Client: What is the target?

Consultant: It is an archaeal HTH asnC-type domain-containing protein, or possibly one domain of it.

Client: I have a 74-residue minibinder for it. Where is the site?
Target: MDIVDLKILELLKEHSRMSFNDISQNVGKTEATIRRRVKKLTEDGIIKKFTIDYNIDNKPRTRATVKVEPDFKDIKRILKELLEIEEITDIWRLSGDCGIFMKVEIPSIEQFNPLIEEKISQIRGVKIVETCFITDVIK
Starting binder: GSEEAARRYQRALRNGYAPALHLRNPGGRVSLEAEVLPPAVFSPEQIRRDEREAEDFLEVAREVNRRREARAAQ

Predicted starting complex, target first:
Amino acid sequence: MDIVDLKILELLKEHSRMSFNDISQNVGKTEATIRRRVKKLTEDGIIKKFTIDYNIDNKPRTRATVKVEPDFKDIKRILKELLEIEEITDIWRLSGDCGIFMKVEIPSIEQFNPLIEEKISQIRGVKIVETCFITDVIK
Amino acid sequence: GSEEAARRYQRALRNGYAPALHLRNPGGRVSLEAEVLPPAVFSPEQIRRDEREAEDFLEVAREVNRRREARAAQ
């Protein structure tokens, strides 16, 4: 895989619907060359799929933070069980005497209480200390 | 990778920083990262405990990934 292939991948990553003609102009190669390179990248499994990022009902997904106090003597078991919960996207452990801080993502706010009550609270040795919803990302 | 992140976390602790361990769970491979935070003062006992926790986090990430890879191979 050469520098031309890397440029093609970068362009398609940012603009997956970019035409081969536009890619050829950006890269300085012929459209036929770009078409052959993309076909080979796809056949070789380097391009696995073209995908989209979407929001079906025009509503953002609900994101929340959950802070727990684990029984630290069981921390390995607790972490393994937490990682099996697909809604938990991130787990942080601060140094010192802080507990465990998690980010969760769910389709809608109605699924938050089931996540807490049916999944996270069922883990033995976990005490939920604080929950907050993420309403906006401040820049 | 994940082992390198655990070592960065441990070095930061010994050098008087307050790093954080961060497990990312995107649905495929779990990754362990270390985030550097402002300096803090910890007792030697806290540093030893946090260093051991970094090993636990690394072990968990590796074990979960092995299980996920085994499931994917079936």

Consultant: The binder's first strand pairs with the target's strand and loop from Thr89 to Ser95. Its second helix lies against a target helix bearing Lys76, Leu79, Lys80, Leu83 and Glu84. All structures and outcomes here are computed, not measured, with each effect judged by comparing predicted interface scores. Swaps are made in the binder and compared with the baseline, the best design so far.

Client: Take Val60Trp. That second-helix valine rests against the target's Lys76, Leu79 and Lys80.

Consultant: The swap is predicted to be very harmful, leaving no reliable binding arrangement. Tryptophan is probably too bulky to fit between the helices.

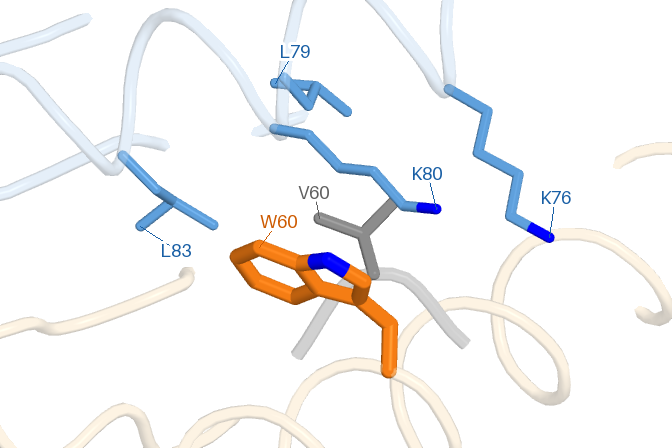
Val60Trp by target Lys76, Leu79, Lys80 and Leu83, with the old side chain gray, the new one orange and target residues blue. These views use one predicted model apiece and draw its polar contacts as dashes; the discussion ignores those that don't recur across predictions.

Client: What about Tyr9Ile, Pro19Leu and Leu23Val? First-helix Tyr9 grazes target Ser95, while Pro19 and Leu23 in the first strand hydrogen-bond through their backbones to Ser95 and Ile91, respectively.

Consultant: This design is inferior by the score. Val23 keeps its bond, but Ile9 loses contact, Leu19 only brushes Ser95, and binder His22 loses a hydrogen bond to target Trp92. The strand pairing may be fraying, though no single swap can be blamed.

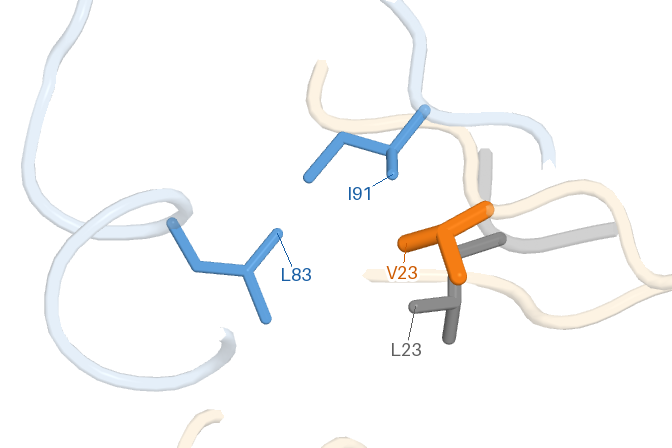
Leu23Val near target Leu83 and Ile91.

Client: And Pro26Arg? That first-strand proline has no lasting contact with the target.

Consultant: It is predicted to be helpful and joins the baseline. Arg26 forms a salt bridge with target Asp90, which likely outweighs the nearby positive charge of target Lys103.

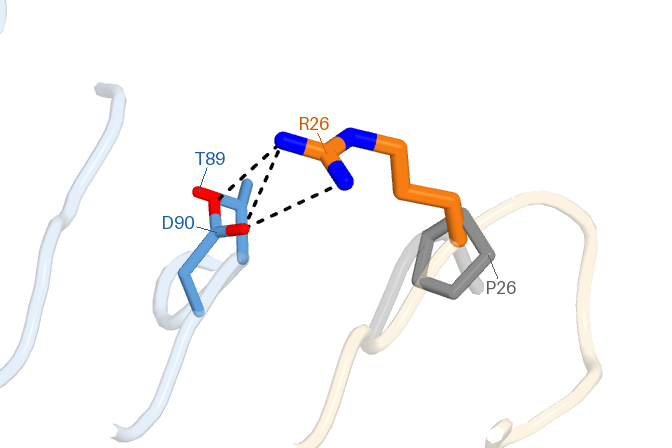
Pro26Arg near target Thr89 and Asp90.

Client: Glu35, in the second strand, hydrogen-bonds to target Trp92. How does Glu35Val fare?

Consultant: The prediction is that it is harmless, with no gain, so the baseline stands. Valine makes no stable contact, suggesting that the hydrogen bond contributes little.

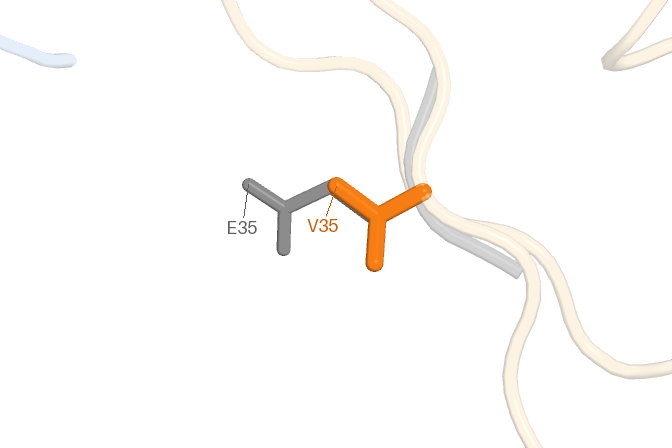
Glu35Val, with no target residue close enough to draw.

Client: What does Arg67Glu do? This second-helix arginine just reaches target Lys80.

Consultant: By the score it is inferior. Glu67 gains a salt bridge with Lys80 but also sits near target Glu84, so repulsion may offset the attraction.

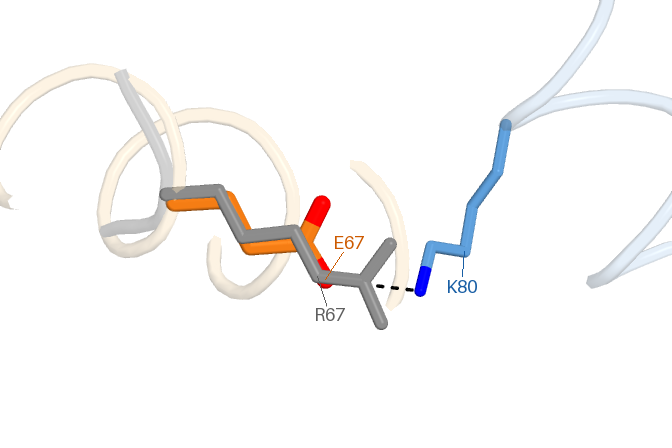
Arg67Glu beside target Lys80.

Client: Consider Pro19Leu, Glu59Ala and Val60Leu. Pro19 bonds to target Ser95, second-helix Glu59 pairs with Lys76, and Val60 sits against the target helix.

Consultant: Together they are predicted to be severely harmful, and no dependable pose emerges. A lost salt bridge and crowding at positions 19 or 60 could each contribute.

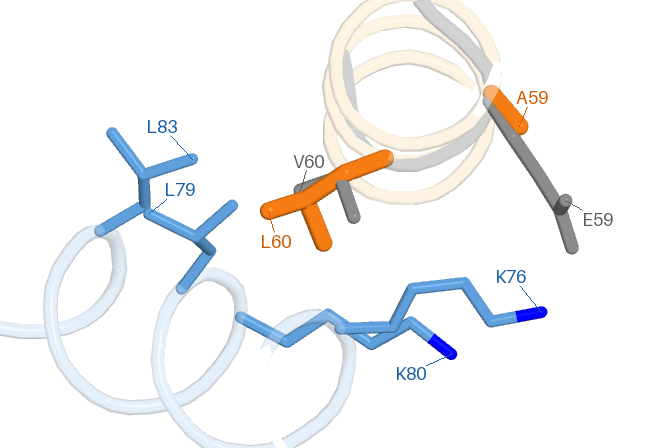
Val60Leu and Glu59Ala laid onto the baseline pose, by target Lys76, Leu79, Lys80 and Leu83.

Client: How about Leu13Arg, Arg24Trp and Phe42Tyr? First-helix Leu13 skims target Ser95, first-strand Arg24 now lies near the like-charged Lys49, and loop residue Phe42 covers Ser95 and Gly96.

Consultant: The design is far inferior by the score. Trp24 leans on Lys49, but Arg13 and Tyr42 make no lasting contact. Binder Pro19 also loses its bonds to Ser95, and Ala20 leaves target Leu94. Disruption at this end of the pairing probably accounts for the drop.

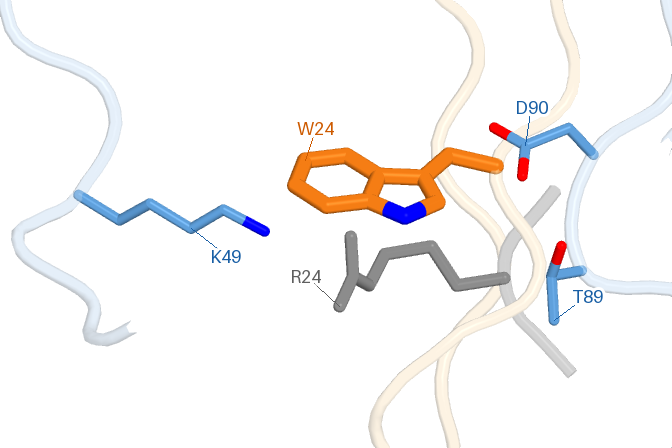
Arg24Trp near target Lys49, Thr89 and Asp90.

Client: Take Arg8Leu, Gln46Arg and Arg67Glu. First-helix Arg8 lightly touches target Gly45, second-helix Gln46 grazes Gly96 and Asp97, and Arg67 brushes Lys80.

Consultant: The set is predicted to be harmful. Arg46 lies against Gly96 and pairs with Asp97, while Glu67 again sits between Lys80 and Glu84. Leu8 loses contact, and binder Glu63 stops packing against Lys80. Extra salt bridges apparently guarantee nothing.

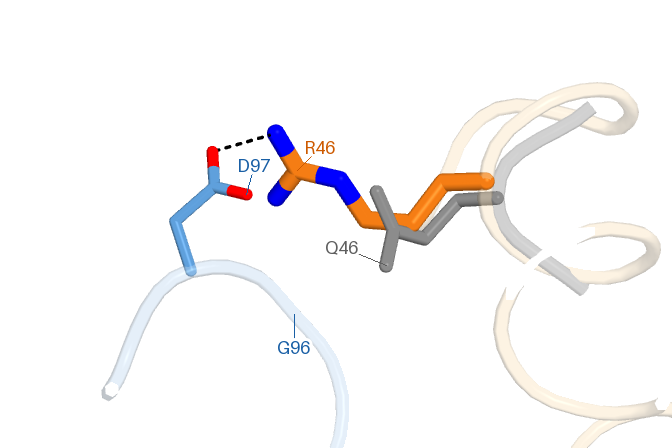
Gln46Arg near target Gly96 and Asp97.

Client: And Arg8Lys, Arg24Tyr and Arg26Tyr? Arg8 grazes target Gly45, Arg24 is near Lys49, and Arg26 pairs with Asp90.

Consultant: The score rates this far inferior. Tyr24 hydrogen-bonds to target Lys48 and Tyr26 rests on Lys49, but Lys8 loses contact and binder Asp50 leaves Ser95. Giving up the Asp90 salt bridge is plausibly part of the cost.

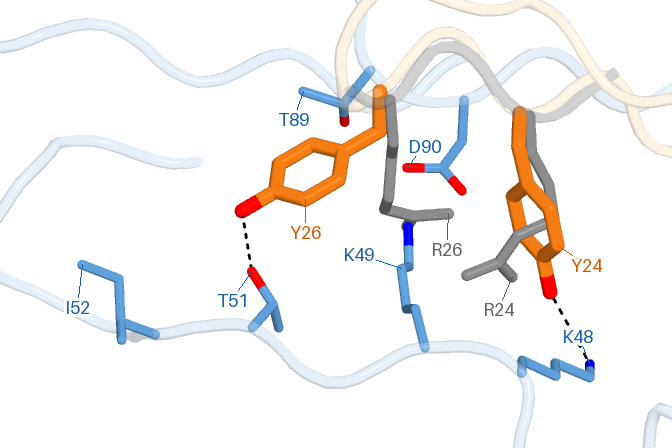
Arg26Tyr and Arg24Tyr near target Lys48, Lys49, Thr89 and Asp90.

Client: What about Val60Ala, at the valine touching target Lys76, Leu79 and Lys80?

Consultant: That is predicted to be harmful. Alanine reaches only Leu79, and binder Asp50 leaves Ser95, although binder Leu23, Asp56 and Glu59 gain packing on the target helix. With tryptophan seemingly too large and alanine too small, the space appears to suit valine.

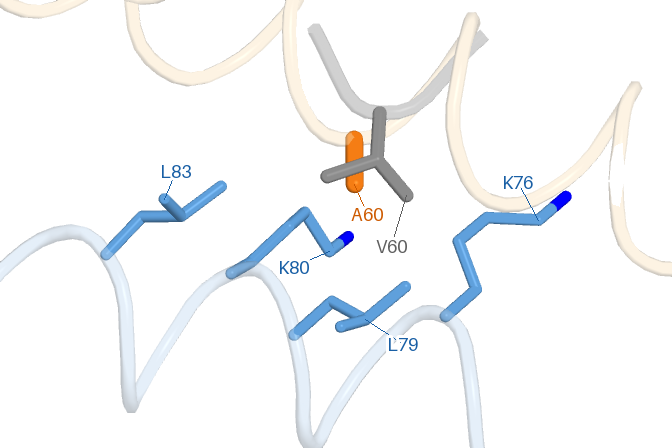
Val60Ala by target Lys76, Leu79, Lys80 and Leu83.

Client: Consider Arg8Leu, Pro19Ala and Arg67Glu. Arg8 and Arg67 skim target Gly45 and Lys80, respectively, and Pro19 bonds to Ser95.

Consultant: This design is far superior by the score, and all three swaps enter the baseline. Ala19 keeps the Ser95 bonds, Leu8 has no stable contact, and Glu67 pairs with Lys80 near Glu84. Binder Tyr9 settles onto Ser95 and Asp56 onto Ile75, while Val64 leaves Leu83. Alanine may ease the strand's fit, but it is not tested alone, so the gain belongs to the combination.

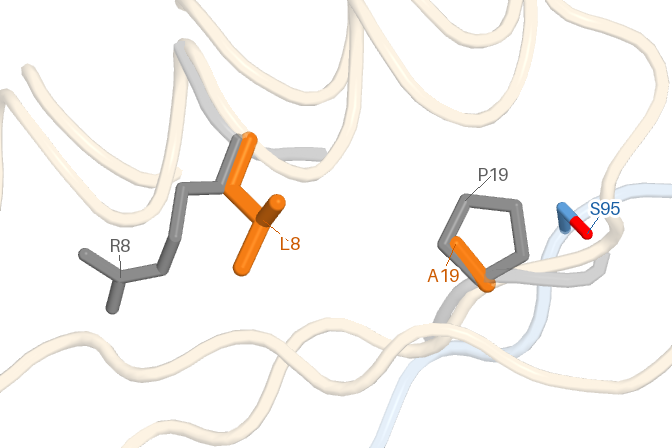
Pro19Ala and Arg8Leu, with target Ser95.

Client: Ala19 now holds those backbone bonds to target Ser95. What does Ala19Tyr do?

Consultant: It is predicted to be very harmful. The bonds survive, and binder His22 and Arg49 even gain polar contacts with target Trp92 and Asp97, though Val64 leaves Lys80. The contacts don't explain so large a drop. Bulk may be unwelcome here, which would also fit the designs carrying Leu19.

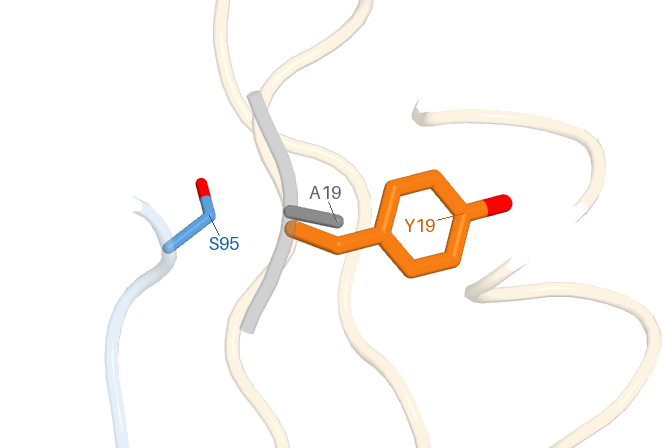
Ala19Tyr beside target Ser95.

Client: And Gly1Ser, at the binder's tip, which has no lasting target contact?

Consultant: The score is essentially level, and the baseline stays. Serine makes no contact either, so presumably it has little to influence.

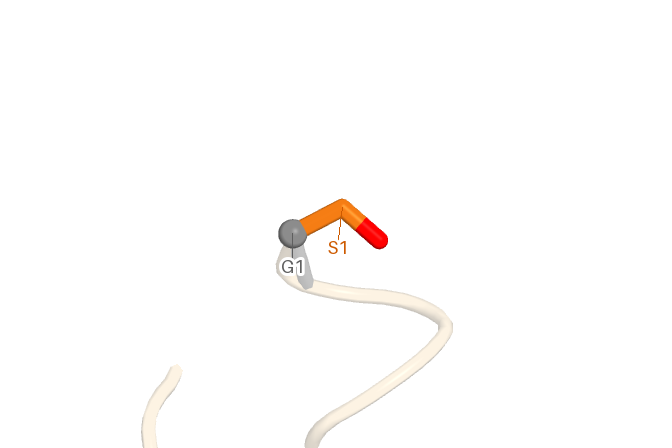
Gly1Ser, with no target residue close enough to draw.

Client: Second-helix Asp56 lies against target Ile75 and Lys76. How about Asp56Tyr?

Consultant: It is predicted to be harmless but no better, and is not kept. Tyrosine touches the same residues, so this position seems to tolerate quite different chemistry.

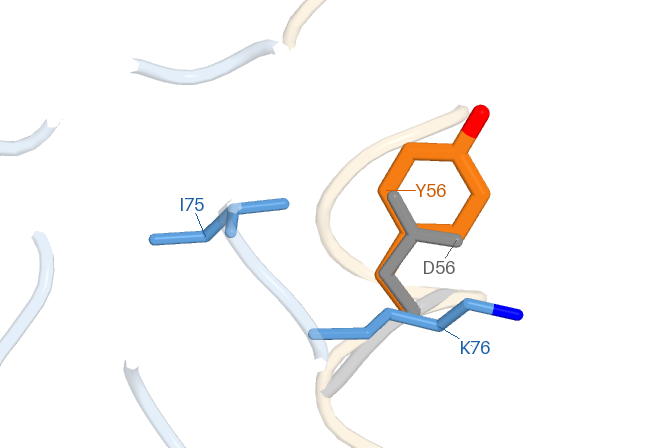
Asp56Tyr against target Ile75 and Lys76.

Client: Take Leu21Lys, Glu59Arg and Arg71Asn. First-strand Leu21 pairs its backbone with target Arg93, while second-helix Glu59 and Arg71 form salt bridges with Lys76 and Glu84, respectively.

Consultant: By the score this is far inferior, with no trustworthy placement of the binder. Both salt bridges are forfeited, Arg59 would face a positive lysine, and Lys21 would bring charge into a nonpolar area. Any of these might matter.

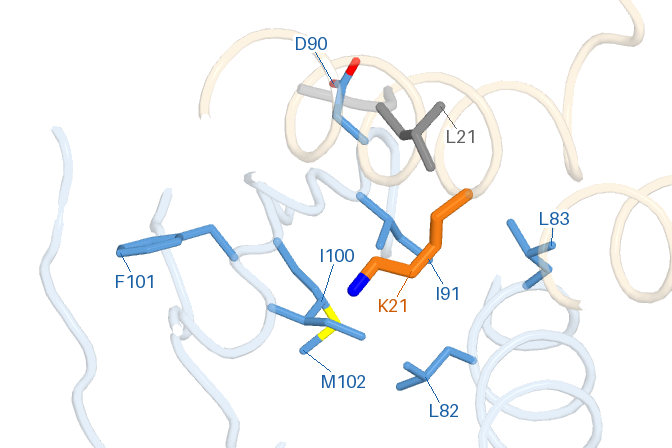
Leu21Lys laid onto the baseline pose, near target Leu82, Ile91, Phe101 and Met102.

Client: What about Leu21Met, Leu23Lys and Arg68Leu? Leu21 bonds to target Arg93, Leu23 bonds to and packs against Ile91, and second-helix Arg68 hydrogen-bonds to the Leu83 backbone.

Consultant: These are predicted to be severely harmful, and the binder finds no convincing pose. Lysine probably suits the greasy Ile91 contact poorly, and leucine's side chain cannot replace arginine's hydrogen bond, but the effects can't be separated.

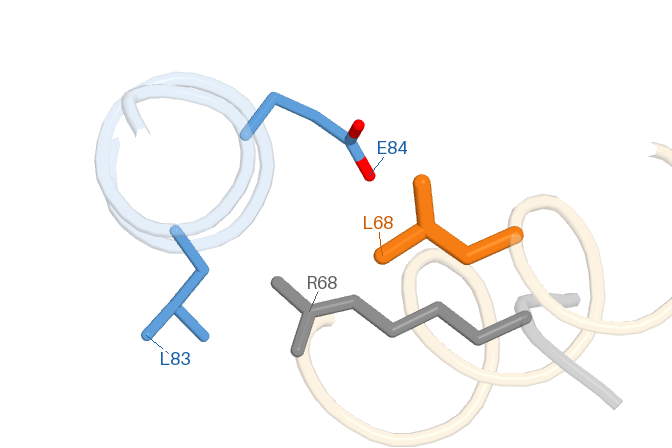
Arg68Leu laid onto the baseline pose, near target Leu83 and Glu84.

Client: And Leu13Phe, where the leucine only grazes target Ser95?

Consultant: The design is inferior by the score. Phe13 packs against Ser95, and binder Arg24 and Arg49 gain salt bridges, though Arg49 nears target Arg93. Meanwhile binder Tyr9 leaves Ser95, Phe42 leaves Gly96, and Arg26 loses a bond to the Thr89 backbone. The ring may be displacing its neighbors.

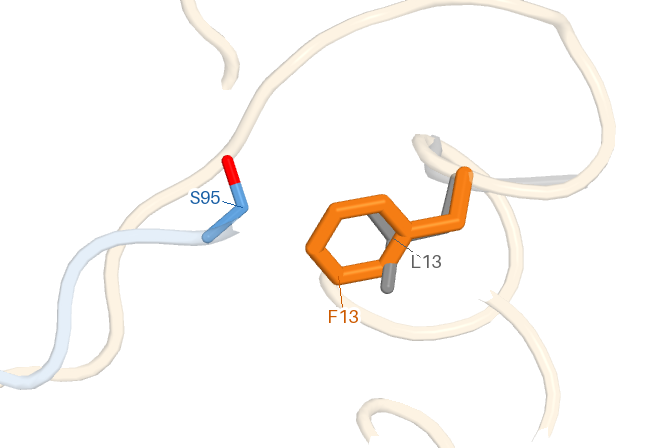
Leu13Phe beside target Ser95.

Client: Second-helix Val64 rests on target Lys80. What does Val64Ile do?

Consultant: The prediction is for a harmless swap, leaving the baseline unchanged. Isoleucine also reaches target Leu83, so there seems to be room for its extra carbon but little reward.

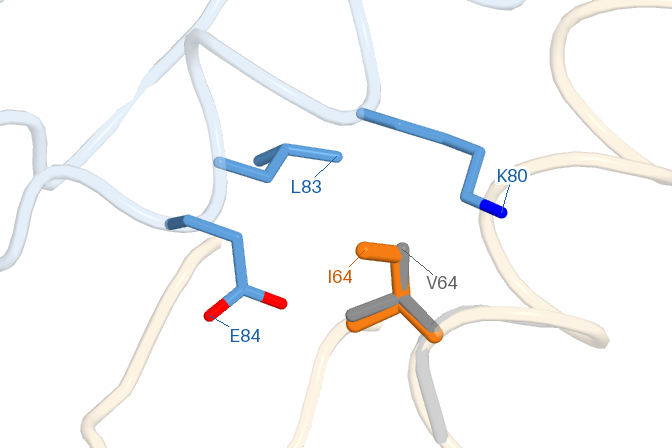
Val64Ile near target Lys80, Leu83 and Glu84.

Client: How about Val60Asp, Val64Pro and Arg71His? Both valines sit against the target helix, and Arg71 pairs with its Glu84.

Consultant: The combination is predicted to be very harmful, and no credible complex results. Likely contributors are a charge pressed against target Leu79, a proline disturbing the binder's helix, and loss of the Glu84 salt bridge.

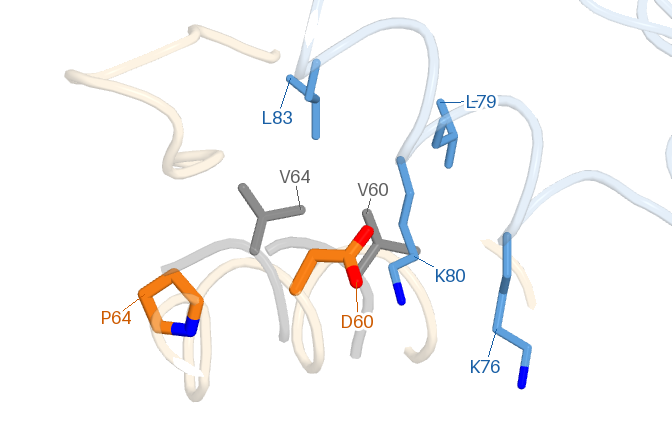
Val60Asp and Val64Pro laid onto the baseline pose, by target Lys76, Leu79, Lys80 and Leu83.

Client: Which design is best overall?

Consultant: The one carrying Arg8Leu, Pro19Ala, Pro26Arg and Arg67Glu. It is far superior to the start by the score, with a confidently predicted interface, though real binding is unknown.
Final binder: GSEEAARLYQRALRNGYAAALHLRNRGGRVSLEAEVLPPAVFSPEQIRRDEREAEDFLEVAREVNREREARAAQ

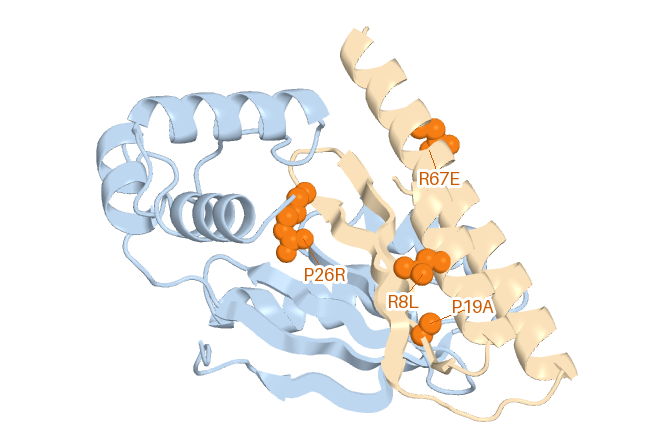
The final complex, with the target pale blue, the binder pale orange and side chains that differ from the start as orange spheres.

Client: So what does this target want?

Consultant: The predictions favor a binder strand whose positions 19, 21, 23 and 25 pair with the target's backbone from Ser95 back to Thr89. They favor a small residue at 19, leucines at 21 and 23, and arginine at 26 for target Asp90. Binder Tyr9 and Phe42 cover target Ser95.

Along the binder's helix, they favor compact, nonpolar Val60 with Phe57 over target Leu79, and valine or isoleucine at 64. Complementary charges surround that patch: binder Asp50 and Glu53 meet target Arg93, Glu59 meets Lys76, Glu63 meets Lys80, and Arg71 meets Glu84, while Arg68 bonds to the Leu83 backbone. Most of these pairings are not tested singly, and Glu67 appears in an improved design only alongside other swaps.

Binder positions 1, 35 and 56 look tolerant. The predictions argue against large rings at 13, 19 or 60 and against shrinking Val60. Less certainly, since those swaps come in groups, they disfavor charges at 21, 23 or 60 and proline within the helix.